An arginine on a strand near the N-terminus was the most distinctive residue of the site, with side chains from every CDR of the starting nanobody gathered around it. It belonged to the target, a RelE/ParE family toxin of a type II toxin-antitoxin system from Methanosarcinales.

Target sequence: MTYRVVTTPRFEKETKVLFKKDPVLFNRFKKAATSIRDNPECGKPLRNVLKGYRRVHVGHFVLIYEIDGDNNIITLVSFTHHDKAY

Starting nanobody: QVKLEESGGGLVQAGGSLRLSCAASGSTIGDLDTGWFRQAPGKEREFVADIRGKDGSLYYADSVKGRFTIYRDNYKNTVYLQMNSLKPEDTAVYYCNADDGDTFLAYWGQGTQVTVSS

Residues are numbered sequentially along each chain, not by an antibody scheme. The arginine, target Arg4, formed a salt bridge with binder Asp50, while the binder's framework residues Phe37 and Phe47 rested against target Ile73. All structures were predicted, and every change in binding was computed from them rather than measured.

## Design 1: R52K+L105P

Binder Arg52, in CDR2, lay against target Arg4 and hydrogen-bonded to the backbone of Asn71 and Asn72. Leu105, in CDR3, touched target Phe19 and Phe26. With both replaced, predicted binding was essentially unchanged, and the starting sequence remained the working design. Lys52 and Pro105 only grazed the target, and binder Phe104 lost contact with target Thr34 and Arg37. The contacts do not explain why these losses were tolerated.

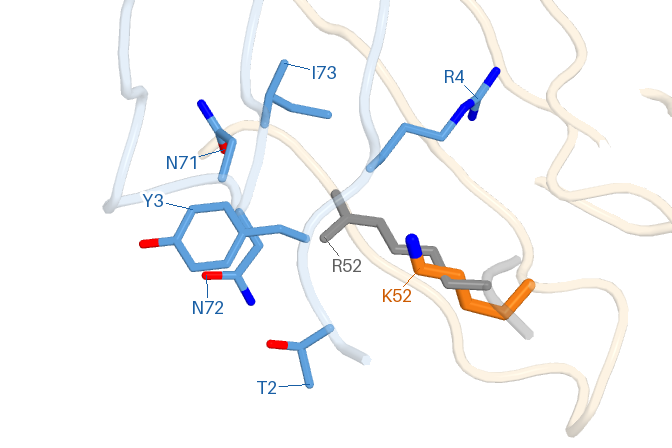
R52K, with the old side chain in gray, the new one in orange, and target residues including Arg4, Asn71 and Asn72 in blue. Each close-up shows one of several predicted models, with close polar atoms joined by dashes; the text follows the consensus of the predictions, so the two can differ.

## Design 2: G35N

Gly35 of CDR1 made only glancing contact with target Arg4. Asparagine reduced predicted binding and was not kept. The complex could not be modelled with confidence, but there may be little room for a side chain so near the arginine.

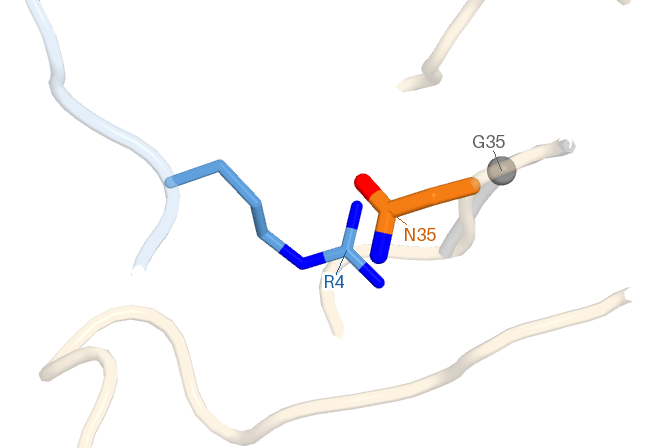
G35N laid onto the earlier design's pose, beside target Arg4.

## Design 3: R52Y

Tyrosine replaced binder Arg52, which spanned target Arg4 and the backbone of Asn71 and Asn72. Predicted binding was reduced, so arginine stayed. No reliable pose emerged; a rigid, neutral ring may be a poor substitute for a flexible, positively charged chain.

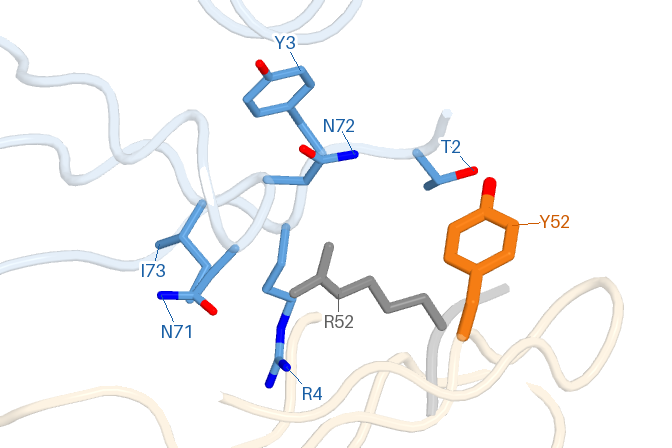
R52Y superimposed on the earlier pose, near target Arg4, Asn71 and Asn72.

## Design 4: N97Q

Asn97 of CDR3 hydrogen-bonded to target Arg4 through both its backbone and its side chain. Lengthening it to glutamine reduced predicted binding, and the mutation was dropped. The variant's placement was uncertain. Because glutamine retains the amide, the result suggests that the reach of this group mattered.

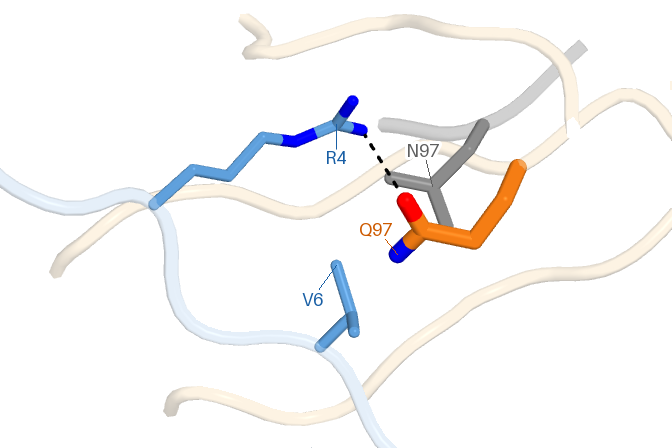
N97Q with target Arg4 and Val6.

## Design 5: N97Y

The same binder asparagine, a hydrogen-bonding partner of target Arg4, was next changed to tyrosine. This also reduced predicted binding and was set aside. There was no trustworthy structure to inspect, although a bulky ring could plausibly crowd the polar groups around the arginine.

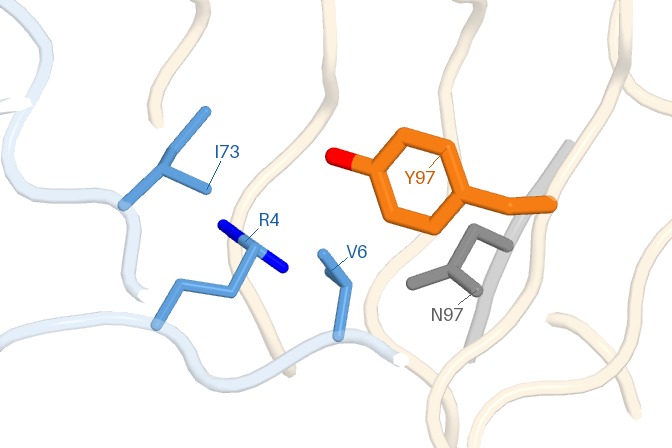
N97Y with target Arg4, Val6 and Ile73.

## Design 6: F104T

Phe104 of CDR3 nestled against target Val5 and a helical surface formed by Phe29, Lys30, Ala33, Thr34 and Arg37. With threonine in its place, predicted binding was reduced, and phenylalanine was retained. The variant could not be placed reliably. A small polar residue probably cannot cover the surface that the aromatic ring buried.

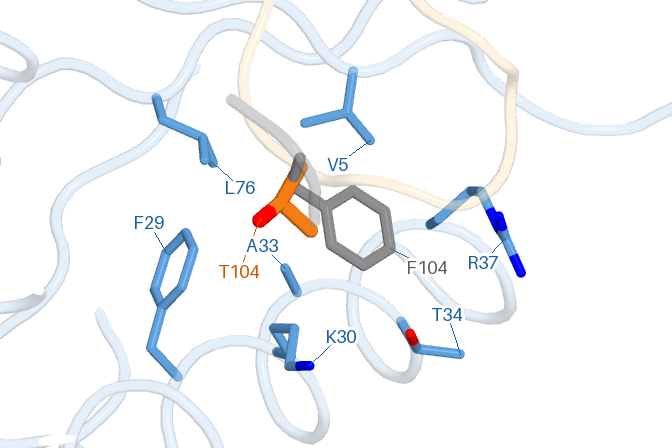
F104T among target residues including Val5, Phe29, Ala33 and Arg37.

## Design 7: D99S

Asp99 of CDR3 only brushed target Arg4 and Val5. Serine improved predicted binding greatly, and this variant became the working design. Ser99 hydrogen-bonded to Arg4 and to the backbone of Val5. Its small hydroxyl, able to donate as well as accept a hydrogen bond, probably suited the strand better than a carboxylate, which is costly to remove from water unless well paired.

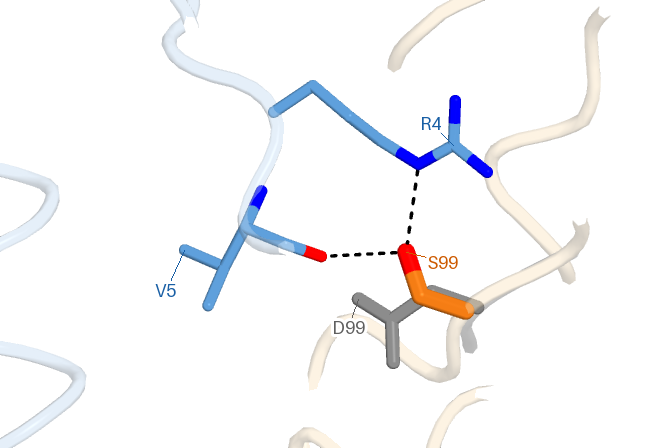
D99S beside target Arg4 and Val5.

## Design 8: G30S

Gly30 of CDR1 had no persistent contact with the target. Changing it to serine left predicted binding about the same, and glycine was kept. The serine found no lasting partner either, as would be expected for a position outside the interface.

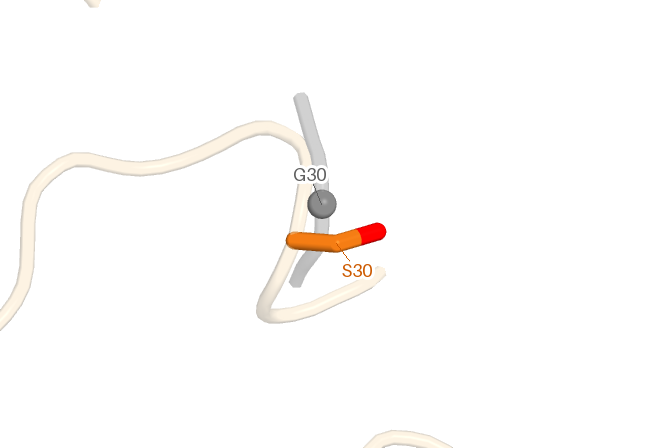
G30S, with no target residue close enough to be drawn.

## Design 9: A106S

Ala106 of CDR3 lightly touched target Thr7. Predicted binding improved with serine, which was carried forward. The added hydroxyl hydrogen-bonded to both the backbone and the side chain of Thr7, probably securing CDR3 further along the strand. Elsewhere, binder Trp108 gained a hydrogen bond to the Thr7 backbone, and binder Asp50 and Thr103 settled against target Arg4 and Phe26, respectively.

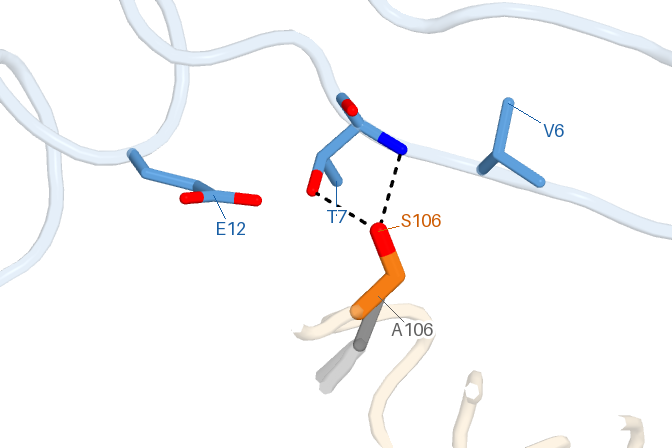
A106S with target Val6, Thr7 and Glu12.

## Design 10: D33E

Asp33 of CDR1 lay against target Arg4 and hydrogen-bonded to it through its own backbone. Glutamate improved predicted binding and joined the working design. It made the same kinds of contact, while binder Trp108 gained packing against target Val6. The longer acid may have complemented the arginine's charge better, but it formed no salt bridge in this model, so the reason remained unclear.

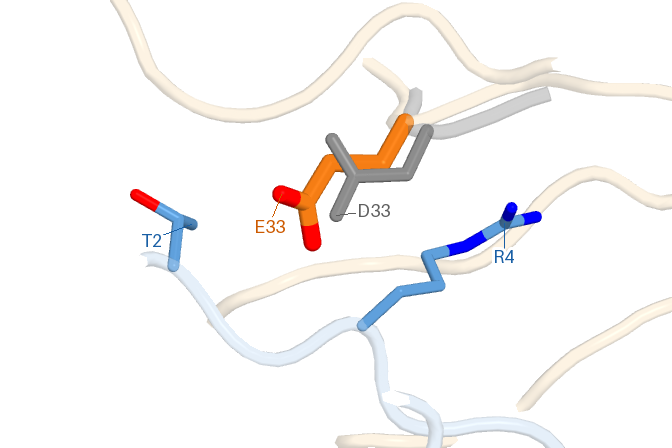
D33E beside target Thr2 and Arg4.

## Design 11: T34V

Thr34 of CDR1, in marginal contact with target Arg4, was exchanged for the similarly shaped valine. Predicted binding was effectively unchanged, and the working design stood. Val34 was just as peripheral, which suggests that the hydroxyl contributed little. Binder Asn97 picked up a contact with target Val6, without evident benefit.

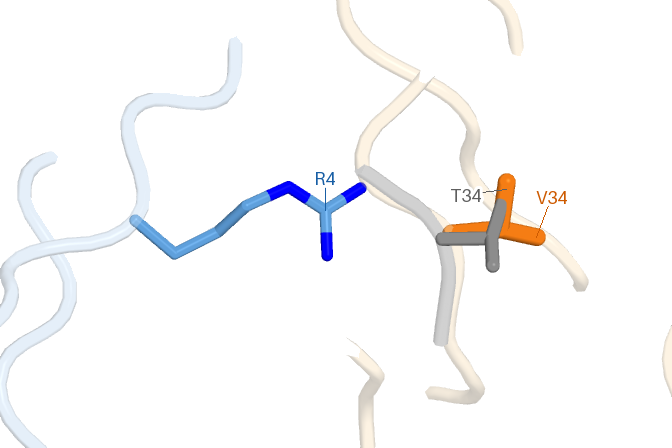
T34V near target Arg4.

## Design 12: N97F

Phenylalanine was placed at binder position 97, where asparagine still held target Arg4 by backbone and side-chain hydrogen bonds. A large reduction in predicted binding followed, and the mutation was discarded. The ring lay against target Arg4 and Val6 but made neither bond. Binder Ser99 also lost its bond to the target Val5 backbone, Gly101 its bond to target Arg37, and Trp108 its contact with target Val6.

Around Arg4, binder Glu33 gained a salt bridge and Ile51 a backbone hydrogen bond, while the like charge of binder Arg52 came close. The extra bulk seems to have rearranged this cluster and loosened CDR3, consistent with the results for glutamine and tyrosine.

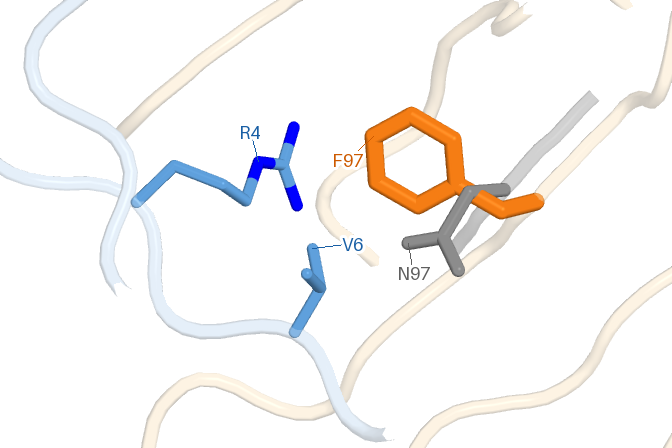
N97F with target Arg4 and Val6.

## Design 13: R52T

Binder Arg52 now hydrogen-bonded to the backbone of target Thr2, Asn71 and Asn72, and still leaned on Arg4. Shortening it to threonine sharply reduced predicted binding, so arginine remained. Thr52 had no stable contact with the target, and a new salt bridge from binder Glu33 to target Arg4 did not compensate. Taken with lysine and tyrosine, this suggests a preference for a long, flexible, basic side chain.

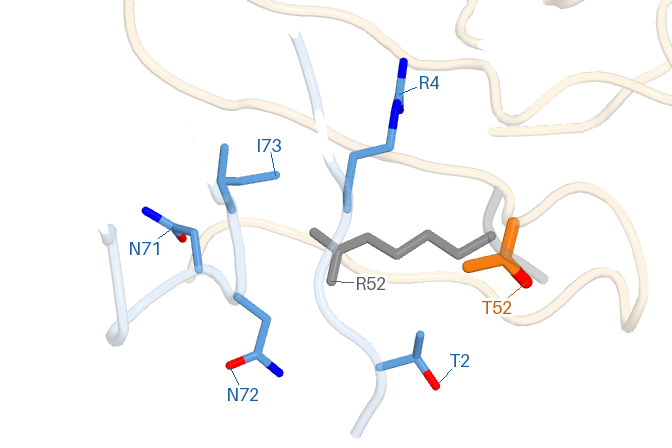
R52T with target Thr2, Arg4, Asn71, Asn72 and Ile73.

## Design 14: N97R+S106L

These CDR3 mutations replaced Asn97 and Ser106, which hydrogen-bonded to target Arg4 and Thr7, respectively. Together they reduced predicted binding greatly, and neither was kept. The complex was too uncertain to interpret. Arginine would bring bulk and like charge toward Arg4, and leucine would remove the hydroxyl facing Thr7, but their effects could not be separated.

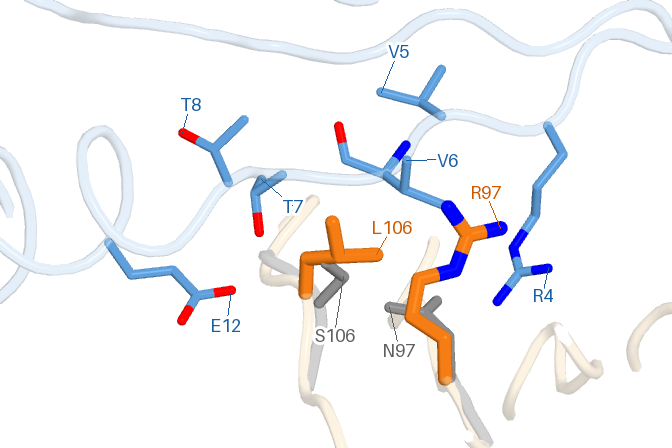
N97R+S106L laid onto the earlier pose, along target Arg4 to Thr8 and Glu12.

## Design 15: E33Y+S99Q

Binder Glu33 met target Arg4 through packing and a backbone hydrogen bond, while Ser99 bonded to target Arg4 and the Val5 backbone. Predicted binding was much reduced in the double mutant, which was not carried forward. Tyr33 preserved the contacts of glutamate. Gln99 lay against both target residues and kept the bond to Val5, but not that to Arg4. Binder Ser106 lost its bonds to target Thr7, and Trp108 its contact with target Val6. The longer glutamine may have displaced CDR3, although tyrosine could also have contributed.

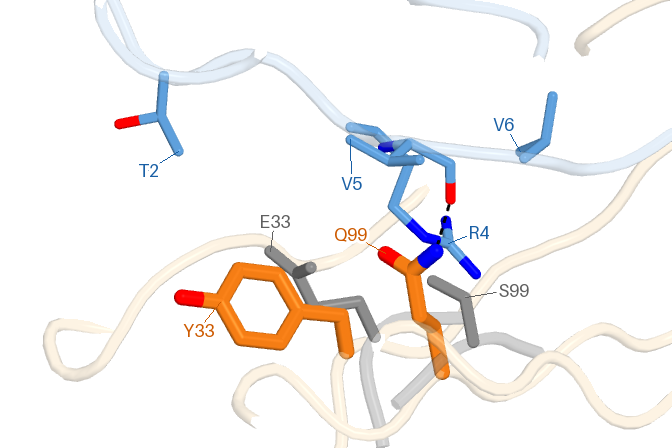
E33Y+S99Q with target Thr2, Arg4, Val5 and Val6.

## Design 16: G101A+L105R

In CDR3, the backbone of Gly101 hydrogen-bonded to target Arg37, and Leu105 rested on target Phe26. The pair of mutations improved predicted binding, and both entered the working design. Ala101 kept the backbone bond, while Arg105 traded the hydrophobic contact for a salt bridge with target Glu12. The backbone of binder Ser106 also bonded to Glu12, and Asn97 packed against target Val6. The new charge pair is a plausible cause, but alanine may have stiffened the loop, and neither mutation was tested alone.

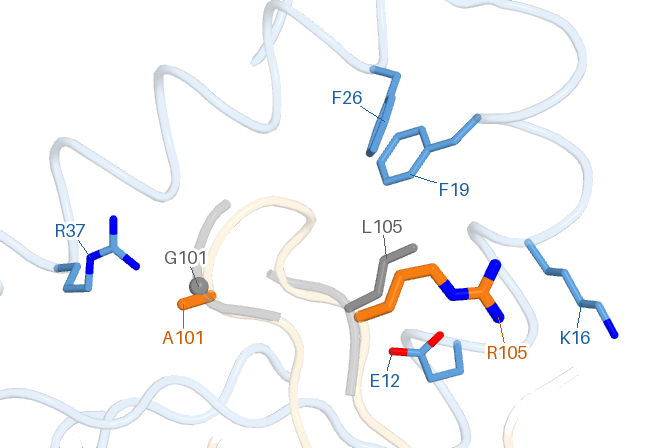
G101A+L105R with target residues including Glu12, Phe26 and Arg37.

## Design 17: R52F+F104T

Binder Arg52 engaged target Arg4 and the backbone of Thr2, Asn71 and Asn72, while Phe104 covered target Val5 and the neighbouring helix. Replacing both reduced predicted binding severely, and the working design was left as it was. No dependable pose was obtained. F104T had already been unfavorable alone, and the loss of the basic chain at position 52 may have added to its cost.

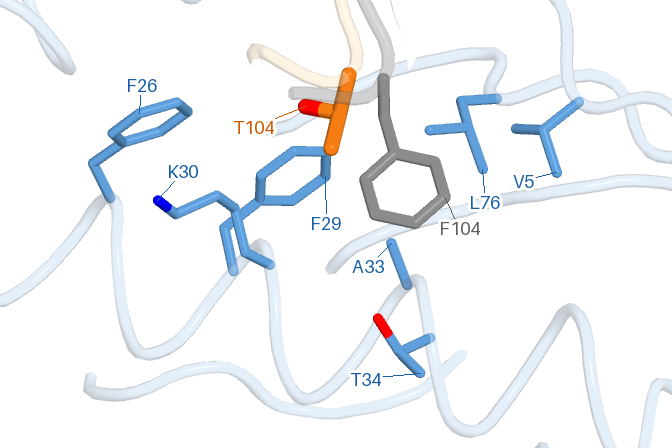
F104T superimposed on the earlier pose, near target Val5, Phe29, Lys30 and Ala33.

## Design 18: T34V

Valine was tried again at binder Thr34, which still only skimmed target Arg4. Predicted binding showed no appreciable change, and threonine stayed. Val34 remained at the fringe of the interface, which probably explains the tolerance, although binder Ser106 gained packing and a backbone hydrogen bond with target Thr7.

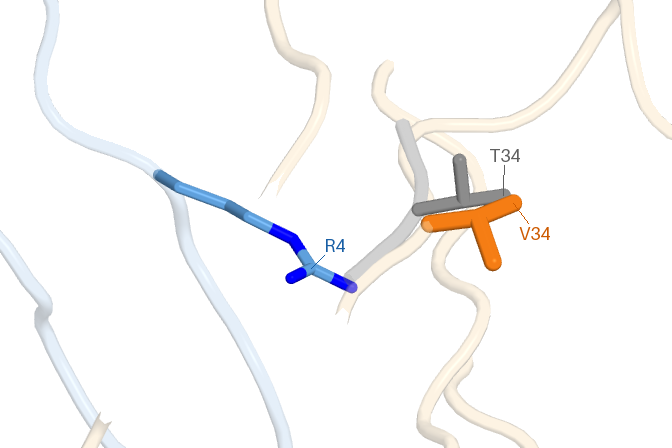
T34V beside target Arg4.

## The final design and the preferences of the site

The best design carried D33E+D99S+G101A+L105R+A106S. Its interface was modelled with confidence, and its predicted binding was greatly improved over the start.

Final sequence: QVKLEESGGGLVQAGGSLRLSCAASGSTIGDLETGWFRQAPGKEREFVADIRGKDGSLYYADSVKGRFTIYRDNYKNTVYLQMNSLKPEDTAVYYCNASDADTFRSYWGQGTQVTVSS

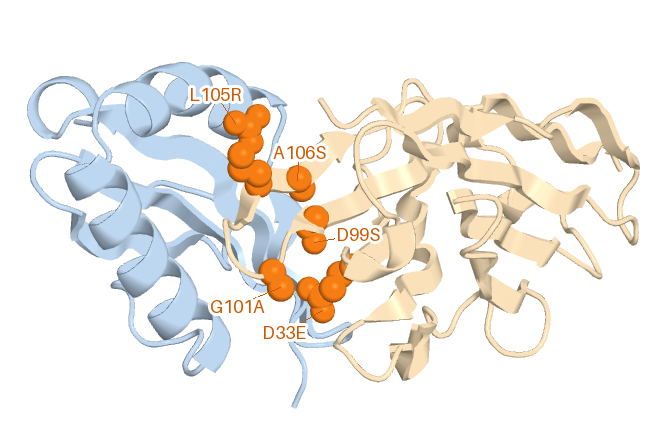
The final complex, with the target in pale blue, the binder in pale orange and the side chains that differ from the start as orange spheres.

The predictions favored a closely fitted polar surround for target Arg4: glutamate at binder position 33, asparagine at 97 and serine at 99, alongside the salt bridge from Asp50. Small hydroxyl side chains at 99 and 106 suited the target strand from Arg4 to Thr7, where they could bond to backbone and side chains alike. Position 52 appeared to prefer a long basic residue, although lysine was tested only together with another mutation.

On the target's helices, the predictions favored the aromatic ring of binder Phe104 against Phe29, Ala33 and their neighbours, and the combination of binder Ala101 with Arg105, the latter facing target Glu12. Framework Phe37 and Phe47 supplied packing around target Ile73, though they, like Asp50, were never varied. Modest changes at binder positions 30 and 34 made little difference.

The models argued against enlarging binder Asn97, putting asparagine at 35, placing threonine or an aromatic ring at 52, and shrinking Phe104 to threonine. Near target Arg4, side-chain length and hydrogen-bond geometry seemed to matter more to predicted binding than the amount of opposite charge.